A binder for this site on a DUF2141 domain-containing protein from Asticcacaulis faced a mixed chemical problem. Exposed methionine, phenylalanine and leucine side chains lay among arginines and a polar loop, and covering such a surface means replacing the water that its polar groups give up.

The target sequence was: MLSLAAAALMFAAQPGTVTVQFTSLTPDKGTVMVQLCEAAEFSTFTCRRRQGIAVKGNTVTATFDNIPAGRYAVTAFQDENNDGRLARNLMGVPTEPWAFSGKPEFLMGPPSFDSVAIDVPATGKSLSLKMQK

The starting antibody Fv was: VH: EVQLQQSGAELVKPGASVKLSCTASGFTITNYNMHWVKQRPEQGLEWIGRIFPLNGNTKYDPKFQGKATITADTSSNSAYLQLSSLTSEDTAVYYCSREPSFSYFDYWGQGTLVTVSA VL: DIQMTQSPSSLSASLGGKVTITCKASQDIRGDLAWYQHKPGKGPRLLIHYVKYLLPGIPSRFSGSGSGRDYSFSISNLEPEDIATYYCLQLVNGDTFGGGTKLEIK

Backbone model:
């Protein structure tokens, strides 16, 4: 039986590490495709730090190591059909669960880096993102 | 420093098969769709197909089903295009490219010329 | 699969001038379109993604616009290095290039 102190340590940030838990996934379906983006990368929508994590259950945790202190954005979607692309319906609305860090706004296209950026200290960062539909 | 290095030119006879390679450096192909594109002399770009190496998922343009087979080997960080039953219509430059999930074909190889000649 | 009709197939223009190339999709592609430059002996170069957003290092004299099924690509202040063939690409249903536009500068 874990004590409250042991449970708290299980979620503590680790130096040089960004840990992101994704919740509210479509259970047991596809792969979470996640990126950790620096500001300079964000405008291309293609970031060098990427992972694909198979979905078991309705949560997934991604861990990025060797992350210097700075500002980063997290982007993710659940690739339900495993084709490596974000699926869209005929109205241009994503039909697969997605997430951004921060507070994304979509009125004029993709959100800005500043709207979704998080501060990552040298001590590391842990966060939880609820997937949207 | 992202680069896609394609294998050298091929001179092959009708009816043979050929396998072209595309090796990535500066990134790991596992989480990128890898594409093959054909360009015949004095013609436009034709999409052949793609593979998503993470799970091996493929898709082909209907014109190339039965002609082209796309594979990937994550241990060598390479994608491959095999063309079978070659004819003069297969004489072309073949390009590989990568596609990230939220964008388009952003990096391309230099192209491989395949010449089918009796 | 969505068909992309690109026009014109070729054009000739003067240095310093402006050209416009169009792509029409057989179905609504909702701004999911990219523009490429292709020079002989090299792989194609991605210039613009999502209709109008320039990639890093692409000069602002390149531009794109459009919505629905109808998209345009323009180059202003034409320079000698702009001699190339240009293509649109959509990924909504099938991965389909336009037929290409060969640009010459006289």
């Amino acid at each position: 039986m874990l004590s409250l102190a042991a449970a708290a340590l299980m979620f503590a940030a680790q130096p040089g590490t960004v840990t992101v838990q994704f919740t509210s996934l479509t259970p047991d379906k596809g792969t979470v495709m996640v990126q950790l983006c620096e500001a300079a990368e964000f405008s291309t929508f293609t970031c060098r730090r990427r992972q694909g994590i198979a979905v078991k259950g309705n949560t997934v945790t991604a861990t990025f190591d060797n992350i210097p202190a700075g500002r980063y954005a997290v982007t993710a979607f659940q690739d339900e059909n495993n084709d490596g692309r974000l699926a869209r319906n005929l109205m241009g609305v994503p039909t697969e669960p997605w997430a951004f860090s921060g507070k994304p706004e979509f009125l004029m296209g993709p959100p800005s880096f500043d709207s979704v950026a998080i501060d990552v200290p040298a001590t590391g960062k842990s966060l939880s993102l609820k997937m949207q539909k | 420093e992202v680069q896609l290095q394609q294998s050298g030119a091929e001179l092959v006879k009708p009816g043979a098969s050929v396998k072209l390679s595309c090796t990535a450096s500066g990134f790991t192909i596992t989480n990128y769709n890898m594409h093959w594109v054909k360009q015949r002399p004095e013609q436009g770009l034709e999409w052949i197909g793609r593979i998503f190496p993470l799970n091996g998922n493929t898709k082909y343009d209907p014109k190339f089903q039965g002609k082209a087979t796309i594979t990937a080997d994550t241990s060598s960080n390479s994608a491959y295009l095999q063309l079978s039953s070659l004819t003069s219509e297969d004489t072309a430059v073949y390009y590989c490219s990568r596609e990230p999930s939220f964008s388009y074909f952003d990096y391309w190889g230099q192209g491989t010329l395949v010449t089918v000649s009796a | 699969d969505i068909q992309m009709t690109q026009s014109p197939s070729s054009l000739s223009a003067s240095l310093g001038g402006k050209v416009t190339i169009t792509c029409k999709a057989s179905q609504d592609i909702r701004g999911d379109l990219a523009w490429y430059q292709h020079k002989p002996g090299k792989g194609p170069r991605l210039l613009i993604h999502y209709v109008k957003y320039l990639l890093p290092g692409i000069p602002s004299r390149f531009s794109g616009s459009g919505s629905g099924r109808d998209y345009s690509f323009s180059i202003s202040n034409l320079e000698p290095e702009d001699i190339a063939t240009y293509y649109c690409l959509q990924l909504v249903n099938g991965d389909t290039f336009g037929g290409g536009t060969k640009l010459e500068i006289k």

All structures were computed, and every effect on binding was judged from a prediction model's assessment of the interface, not from measurement. Numbering ran sequentially along each chain, with binder residues marked VH or VL.

The first mutant combined VH Phe105 to Glu with VL Pro56 to Asn. The phenylalanine had grazed target Arg85, and the proline had rested on target Thr44. The pair came out far behind the starting design, which remained the reference. The model could not place the mutant reliably, leaving the cause unclear.

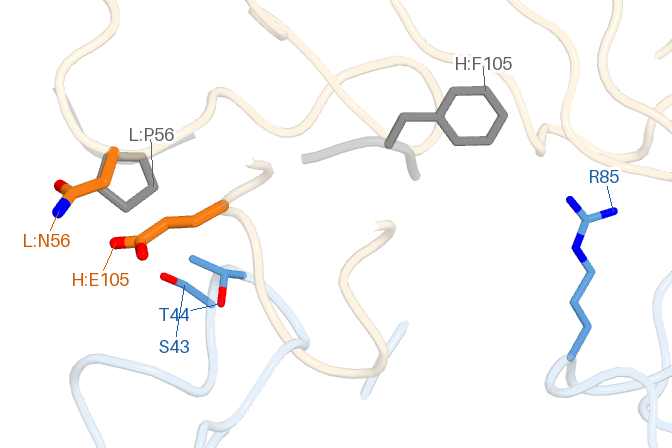
VL Pro56 to Asn and VH Phe105 to Glu on the earlier pose near target Ser43, Thr44 and Arg85, with old side chains gray, new ones orange and target residues blue. Here and below, any dashes link polar atoms that lie close in one sampled model; the description keeps to bonds found in a majority of the models.

VL Asp95 to Thr changed a CDR-L3 residue that formed a salt bridge with target Arg85. This mutant was inferior by the score. No dependable pose emerged, but threonine is neutral, so the missing charge pair was a likely cause.

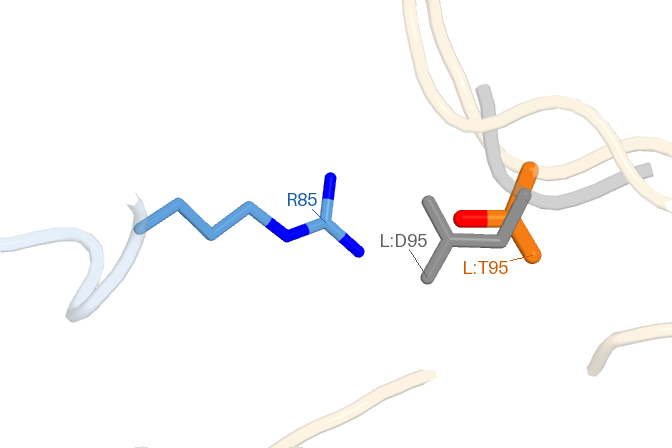
VL Asp95 to Thr beside target Arg85.

VH Asn57 to Thr came with VH Glu99 to Trp. The asparagine had skirted target Asn81, Asn82 and Asp83, while the glutamate paired with target Arg85. By the model, the mutant was far less likely to bind. Its placement was uncertain; trading an acid for a bulky ring plausibly hurt, although neither change was tested alone.

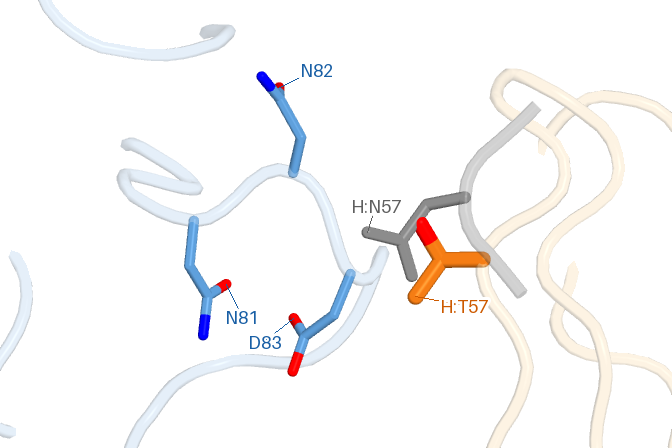
VH Asn57 to Thr near target Asn81, Asn82 and Asp83.

Next came VH Asn33 to Tyr and VL Pro56 to Glu. The asparagine had hydrogen-bonded to the backbone of target Asp83, and the proline lay against target Thr44. The prediction put this mutant far behind. It had no trustworthy pose, perhaps because tyrosine could not fit where a small amide had, though losing the proline may also have mattered.

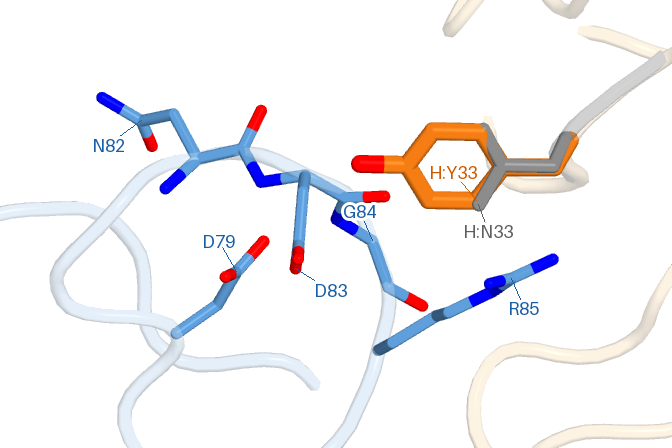
VH Asn33 to Tyr on the earlier pose, near target Asp79 and Asn82 through Arg85.

VH Asn31 to Leu altered a CDR-H1 residue that touched target Met33 and used its backbone to hydrogen-bond with target Arg50. The mutant came out far ahead in the prediction and became the reference. Leucine kept both interactions and also packed against target Arg50 and Gln51. A nonpolar side chain probably suited the methionine and the hydrocarbon stems of its neighbors better than an amide did.

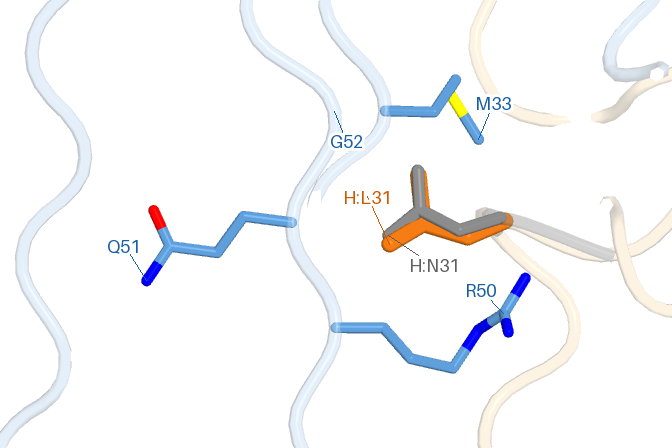
VH Asn31 to Leu among target Met33, Arg50, Gln51 and Gly52.

In CDR-H2, VH Phe52 to Tyr was paired with VH Asn57 to Lys. The ring had covered target Met33, Asp83 and Gly84, and in this reference the asparagine bonded to the backbone of target Asn82. The score was about level, and neither change was kept. Tyrosine touched target Asn82 in place of Met33, lysine made only glancing contacts, and VH Leu31 stopped packing against target Arg50. The asparagine's hydrogen bond appeared dispensable.

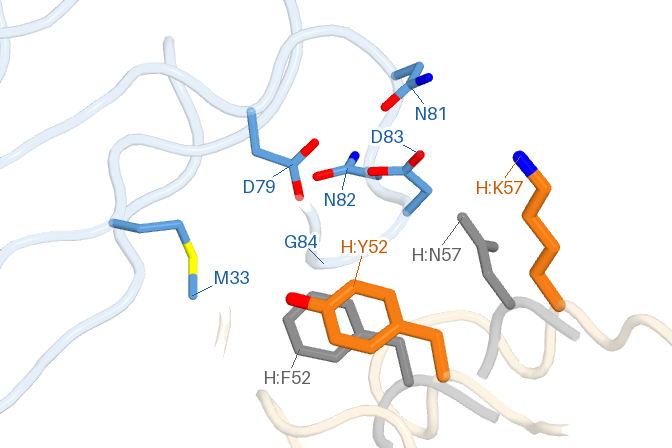
VH Phe52 to Tyr and VH Asn57 to Lys near target Met33, Asp79 and Asn81 through Gly84.

Another mutant joined VH Asn57 to Asp with VL Asp95 to Glu, changing the partners of the target's Asn82 backbone and Arg85 side chain, respectively. It was less likely to bind, by the model. The aspartate only brushed target Asn82. The glutamate kept the salt bridge, but VL Leu91 lost contact with target Arg85, and VL Tyr50 lost a hydrogen bond to target Arg88. Repulsion near target Asp83 or strain from the longer acid could have been responsible.

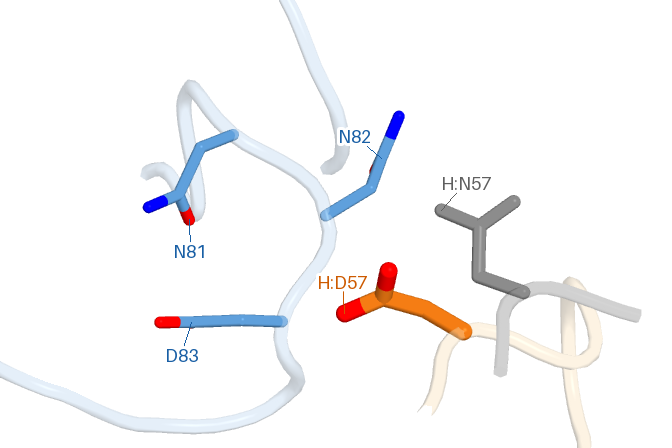
VH Asn57 to Asp near target Asn81, Asn82 and Asp83.

VH Phe52 to Tyr was then made alone, at the ring covering target Met33, Asp83 and Gly84. It roughly tied with the reference and was not retained. The ring again exchanged target Met33 for Asn82, while VH Leu31 lost packing against target Arg50 and Gln51. The hydroxyl seemed tolerated without net benefit.

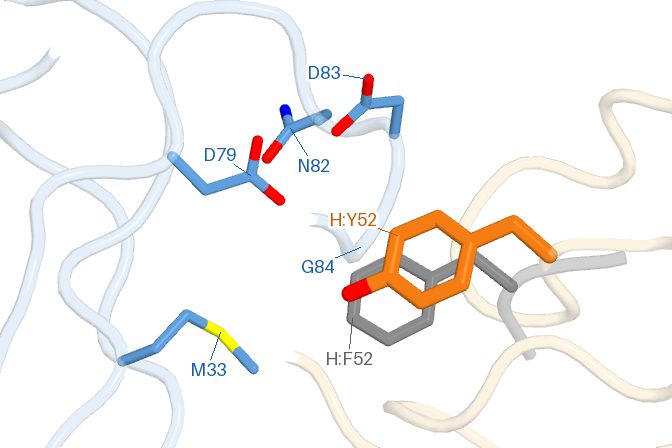
VH Phe52 to Tyr near target Met33, Asp79, Asn82, Asp83 and Gly84.

VH Asn33 to His accompanied VL Gly31 to Asn. The former position had bonded to the backbone of target Asp83; the latter had no persistent contact. By the score, this mutant was far inferior, and the model found no convincing pose. Both rings tried at VH position 33 had now fared badly, suggesting a tight space, although each came with a second change.

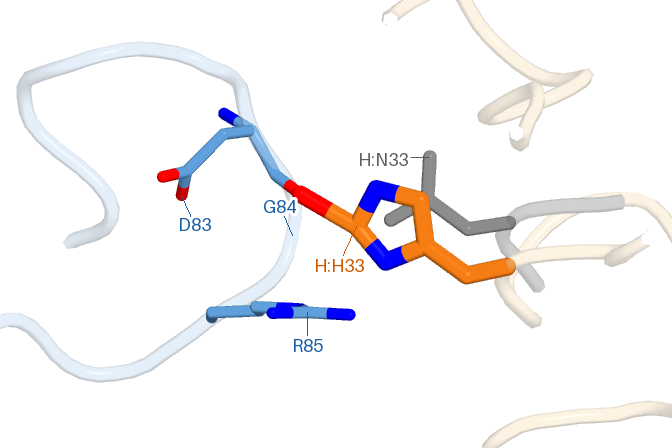
VH Asn33 to His near target Asp83, Gly84 and Arg85.

VL Arg30 to Gly and VL Val92 to Tyr were made together. The arginine had only skimmed target Arg88, Asn89 and Leu90, and the valine had no stable partner. The model rated the mutant more likely to bind, making it the reference. VL Tyr92 and VL Asp28 now packed against target Leu90, although VL Tyr50 lost its hydrogen bond to target Arg88. Covering the leucine probably helped, with the credit unresolved between the two changes.

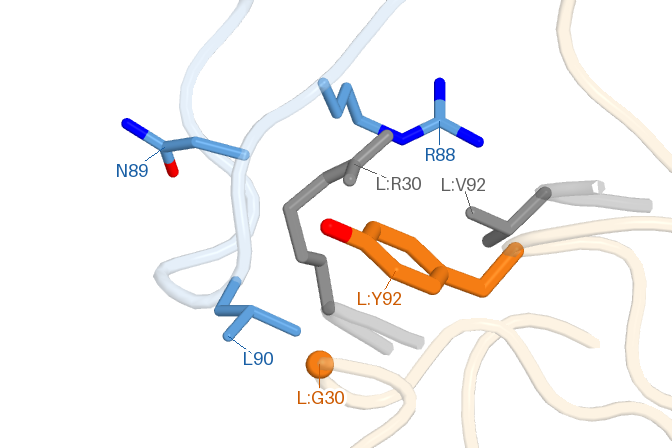
VL Arg30 to Gly and VL Val92 to Tyr near target Arg88, Asn89 and Leu90.

VH Glu99 to Asp shortened an acid that both packed against and paired with target Arg85, while VL Gly31 to Asn revisited a position without lasting contact. Superior by the score, this mutant became the reference. Aspartate kept the salt bridge, and the asparagine found no steady partner. VH Pro100 and Ser101 gained hydrogen bonds to target Arg50, and VH Leu54 reached target Thr31, while VL packing against target Phe45 and Arg88 was lost. The shorter acid may have let CDR-H3 settle differently, though its effect was not isolated.

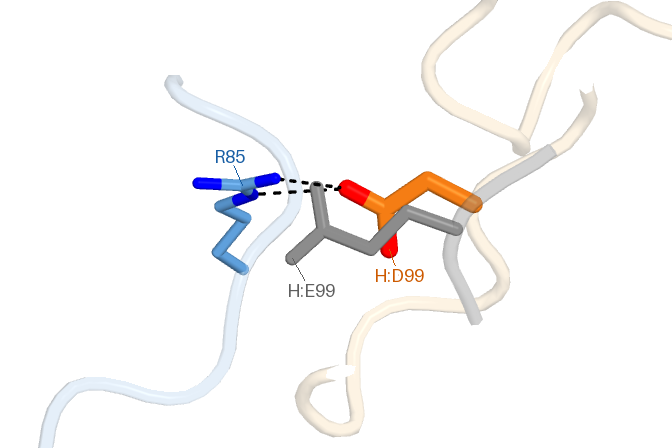
VH Glu99 to Asp beside target Arg85.

VH Arg50 to Asp was combined with VH Asn55 to Gln. The arginine had lain against target Arg85 despite their like charges, and the asparagine had bonded to the backbone of target Asn82. The mutant fell far behind in the prediction. Aspartate made no lasting contact, and glutamine touched target Asn82 without the hydrogen bond. Either loss may have outweighed the relief of repulsion and the contacts gained elsewhere.

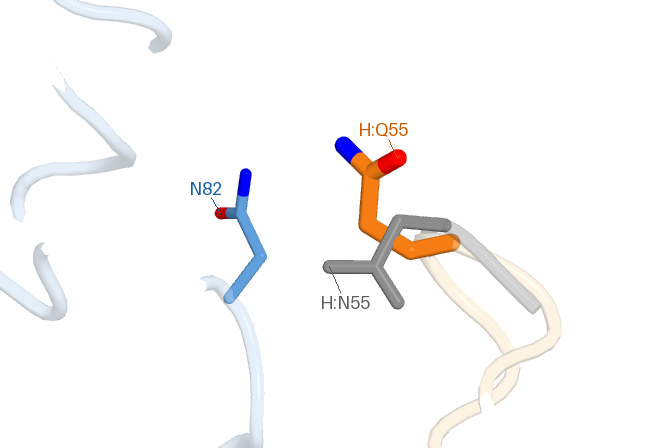
VH Asn55 to Gln beside target Asn82.

VH Arg50 to Ile changed that same neighbor of target Arg85 on its own. Binding was far less likely, by the model. Isoleucine still touched target Arg85, and VH Leu54 left target Thr31, which hardly explained so large a drop. Arginines can stack their flat guanidinium groups when nearby acids offset the charge, and isoleucine may have forfeited such an arrangement.

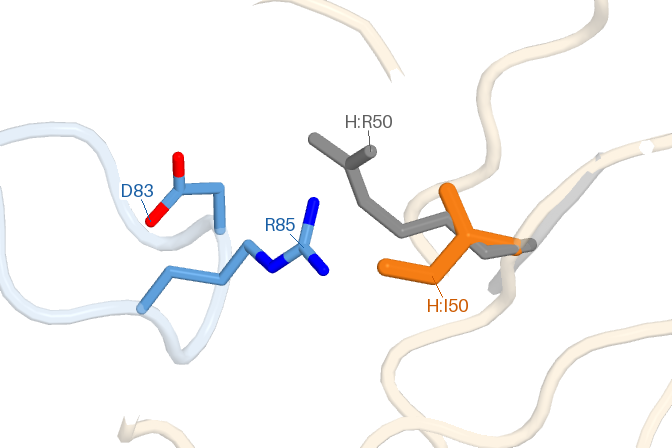
VH Arg50 to Ile near target Asp83 and Arg85.

VL Tyr50 to Gln replaced a ring that by now only grazed target Arg88 and Gly92. The prediction was essentially unchanged, and the reference stood. Glutamine stayed marginal, VL Asp32 gained a salt bridge to target Arg88, and VL His49 lost contact with target Thr44. The ring apparently contributed little here.

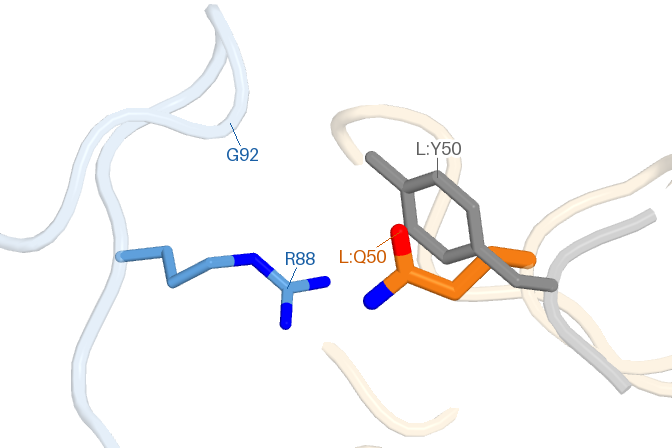
VL Tyr50 to Gln near target Arg88 and Gly92.

VH Arg50 to Asn and VH Asn55 to Leu altered the residues that met target Arg85 and the backbone of target Asn82. The result was far inferior by the score. The new asparagine had no consistent contact, and leucine touched target Asn82 but could not hydrogen-bond through its side chain. This again suggested a need for the arginine, leaving the leucine's share unknown.

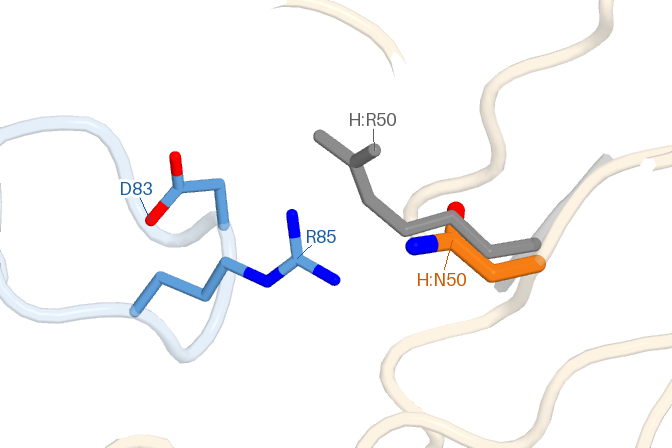
VH Arg50 to Asn near target Asp83 and Arg85.

VH Tyr32 to Phe removed a hydroxyl from a ring resting on target Arg50, and VH Asp99 to Glu lengthened the acid paired with target Arg85. The mutant came out behind in the prediction. Phenylalanine added contact with target Thr46 and glutamate kept the salt bridge, but VH Pro100 and Ser101 lost their hydrogen bonds to target Arg50, and the serine lost another to target Leu86. This fitted a preference for the shorter acid, without excluding a role for the hydroxyl.

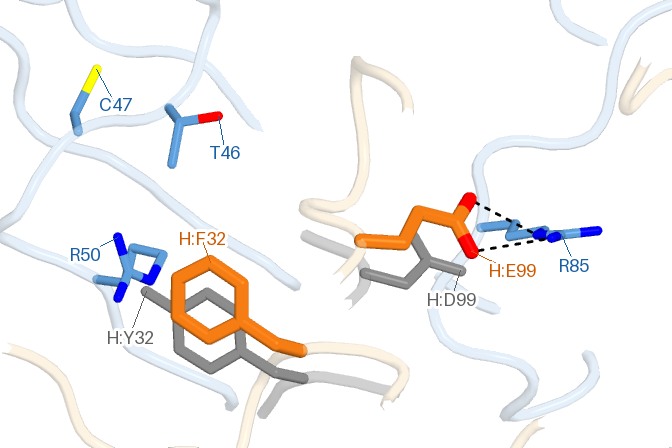
VH Tyr32 to Phe and VH Asp99 to Glu near target Thr46, Cys47, Arg50 and Arg85.

The best design overall carried VH Asn31 to Leu, VH Glu99 to Asp, VL Arg30 to Gly, VL Gly31 to Asn and VL Val92 to Tyr. It came out far ahead of the start in the prediction, with a confidently modelled interface.

Its sequence was: VH: EVQLQQSGAELVKPGASVKLSCTASGFTITLYNMHWVKQRPEQGLEWIGRIFPLNGNTKYDPKFQGKATITADTSSNSAYLQLSSLTSEDTAVYYCSRDPSFSYFDYWGQGTLVTVSA VL: DIQMTQSPSSLSASLGGKVTITCKASQDIGNDLAWYQHKPGKGPRLLIHYVKYLLPGIPSRFSGSGSGRDYSFSISNLEPEDIATYYCLQLYNGDTFGGGTKLEIK

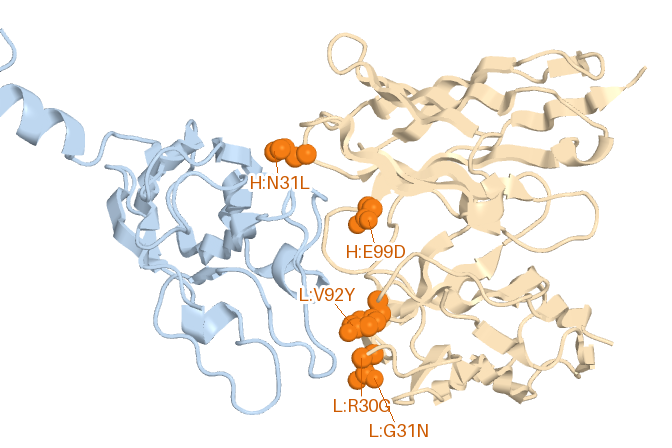
The whole final complex, with the target pale blue, the binder pale orange and side chains differing from the start as orange spheres.

Taken together, the predictions favored surrounding target Arg85 with short acids at VH 99 and VL 95 and an arginine at VH 50. They favored leucine at VH 31 against target Met33, and tyrosine at VL 92, together with glycine at VL 30, near target Leu90. Small amides at VH 33 and 55 supplied hydrogen bonds to the target's loop backbone. VH Pro100, Ser101, Phe102 and Tyr104 also carried the interface but were never varied. Tyrosine at VH 52 and glutamine at VL 50 made little difference. The model disfavored neutralizing VL Asp95 or replacing VH Arg50 despite its apparent charge clash and, on the weaker evidence of paired changes, putting rings at VH 33 or 99 or replacing VH Asn55 or VL Pro56.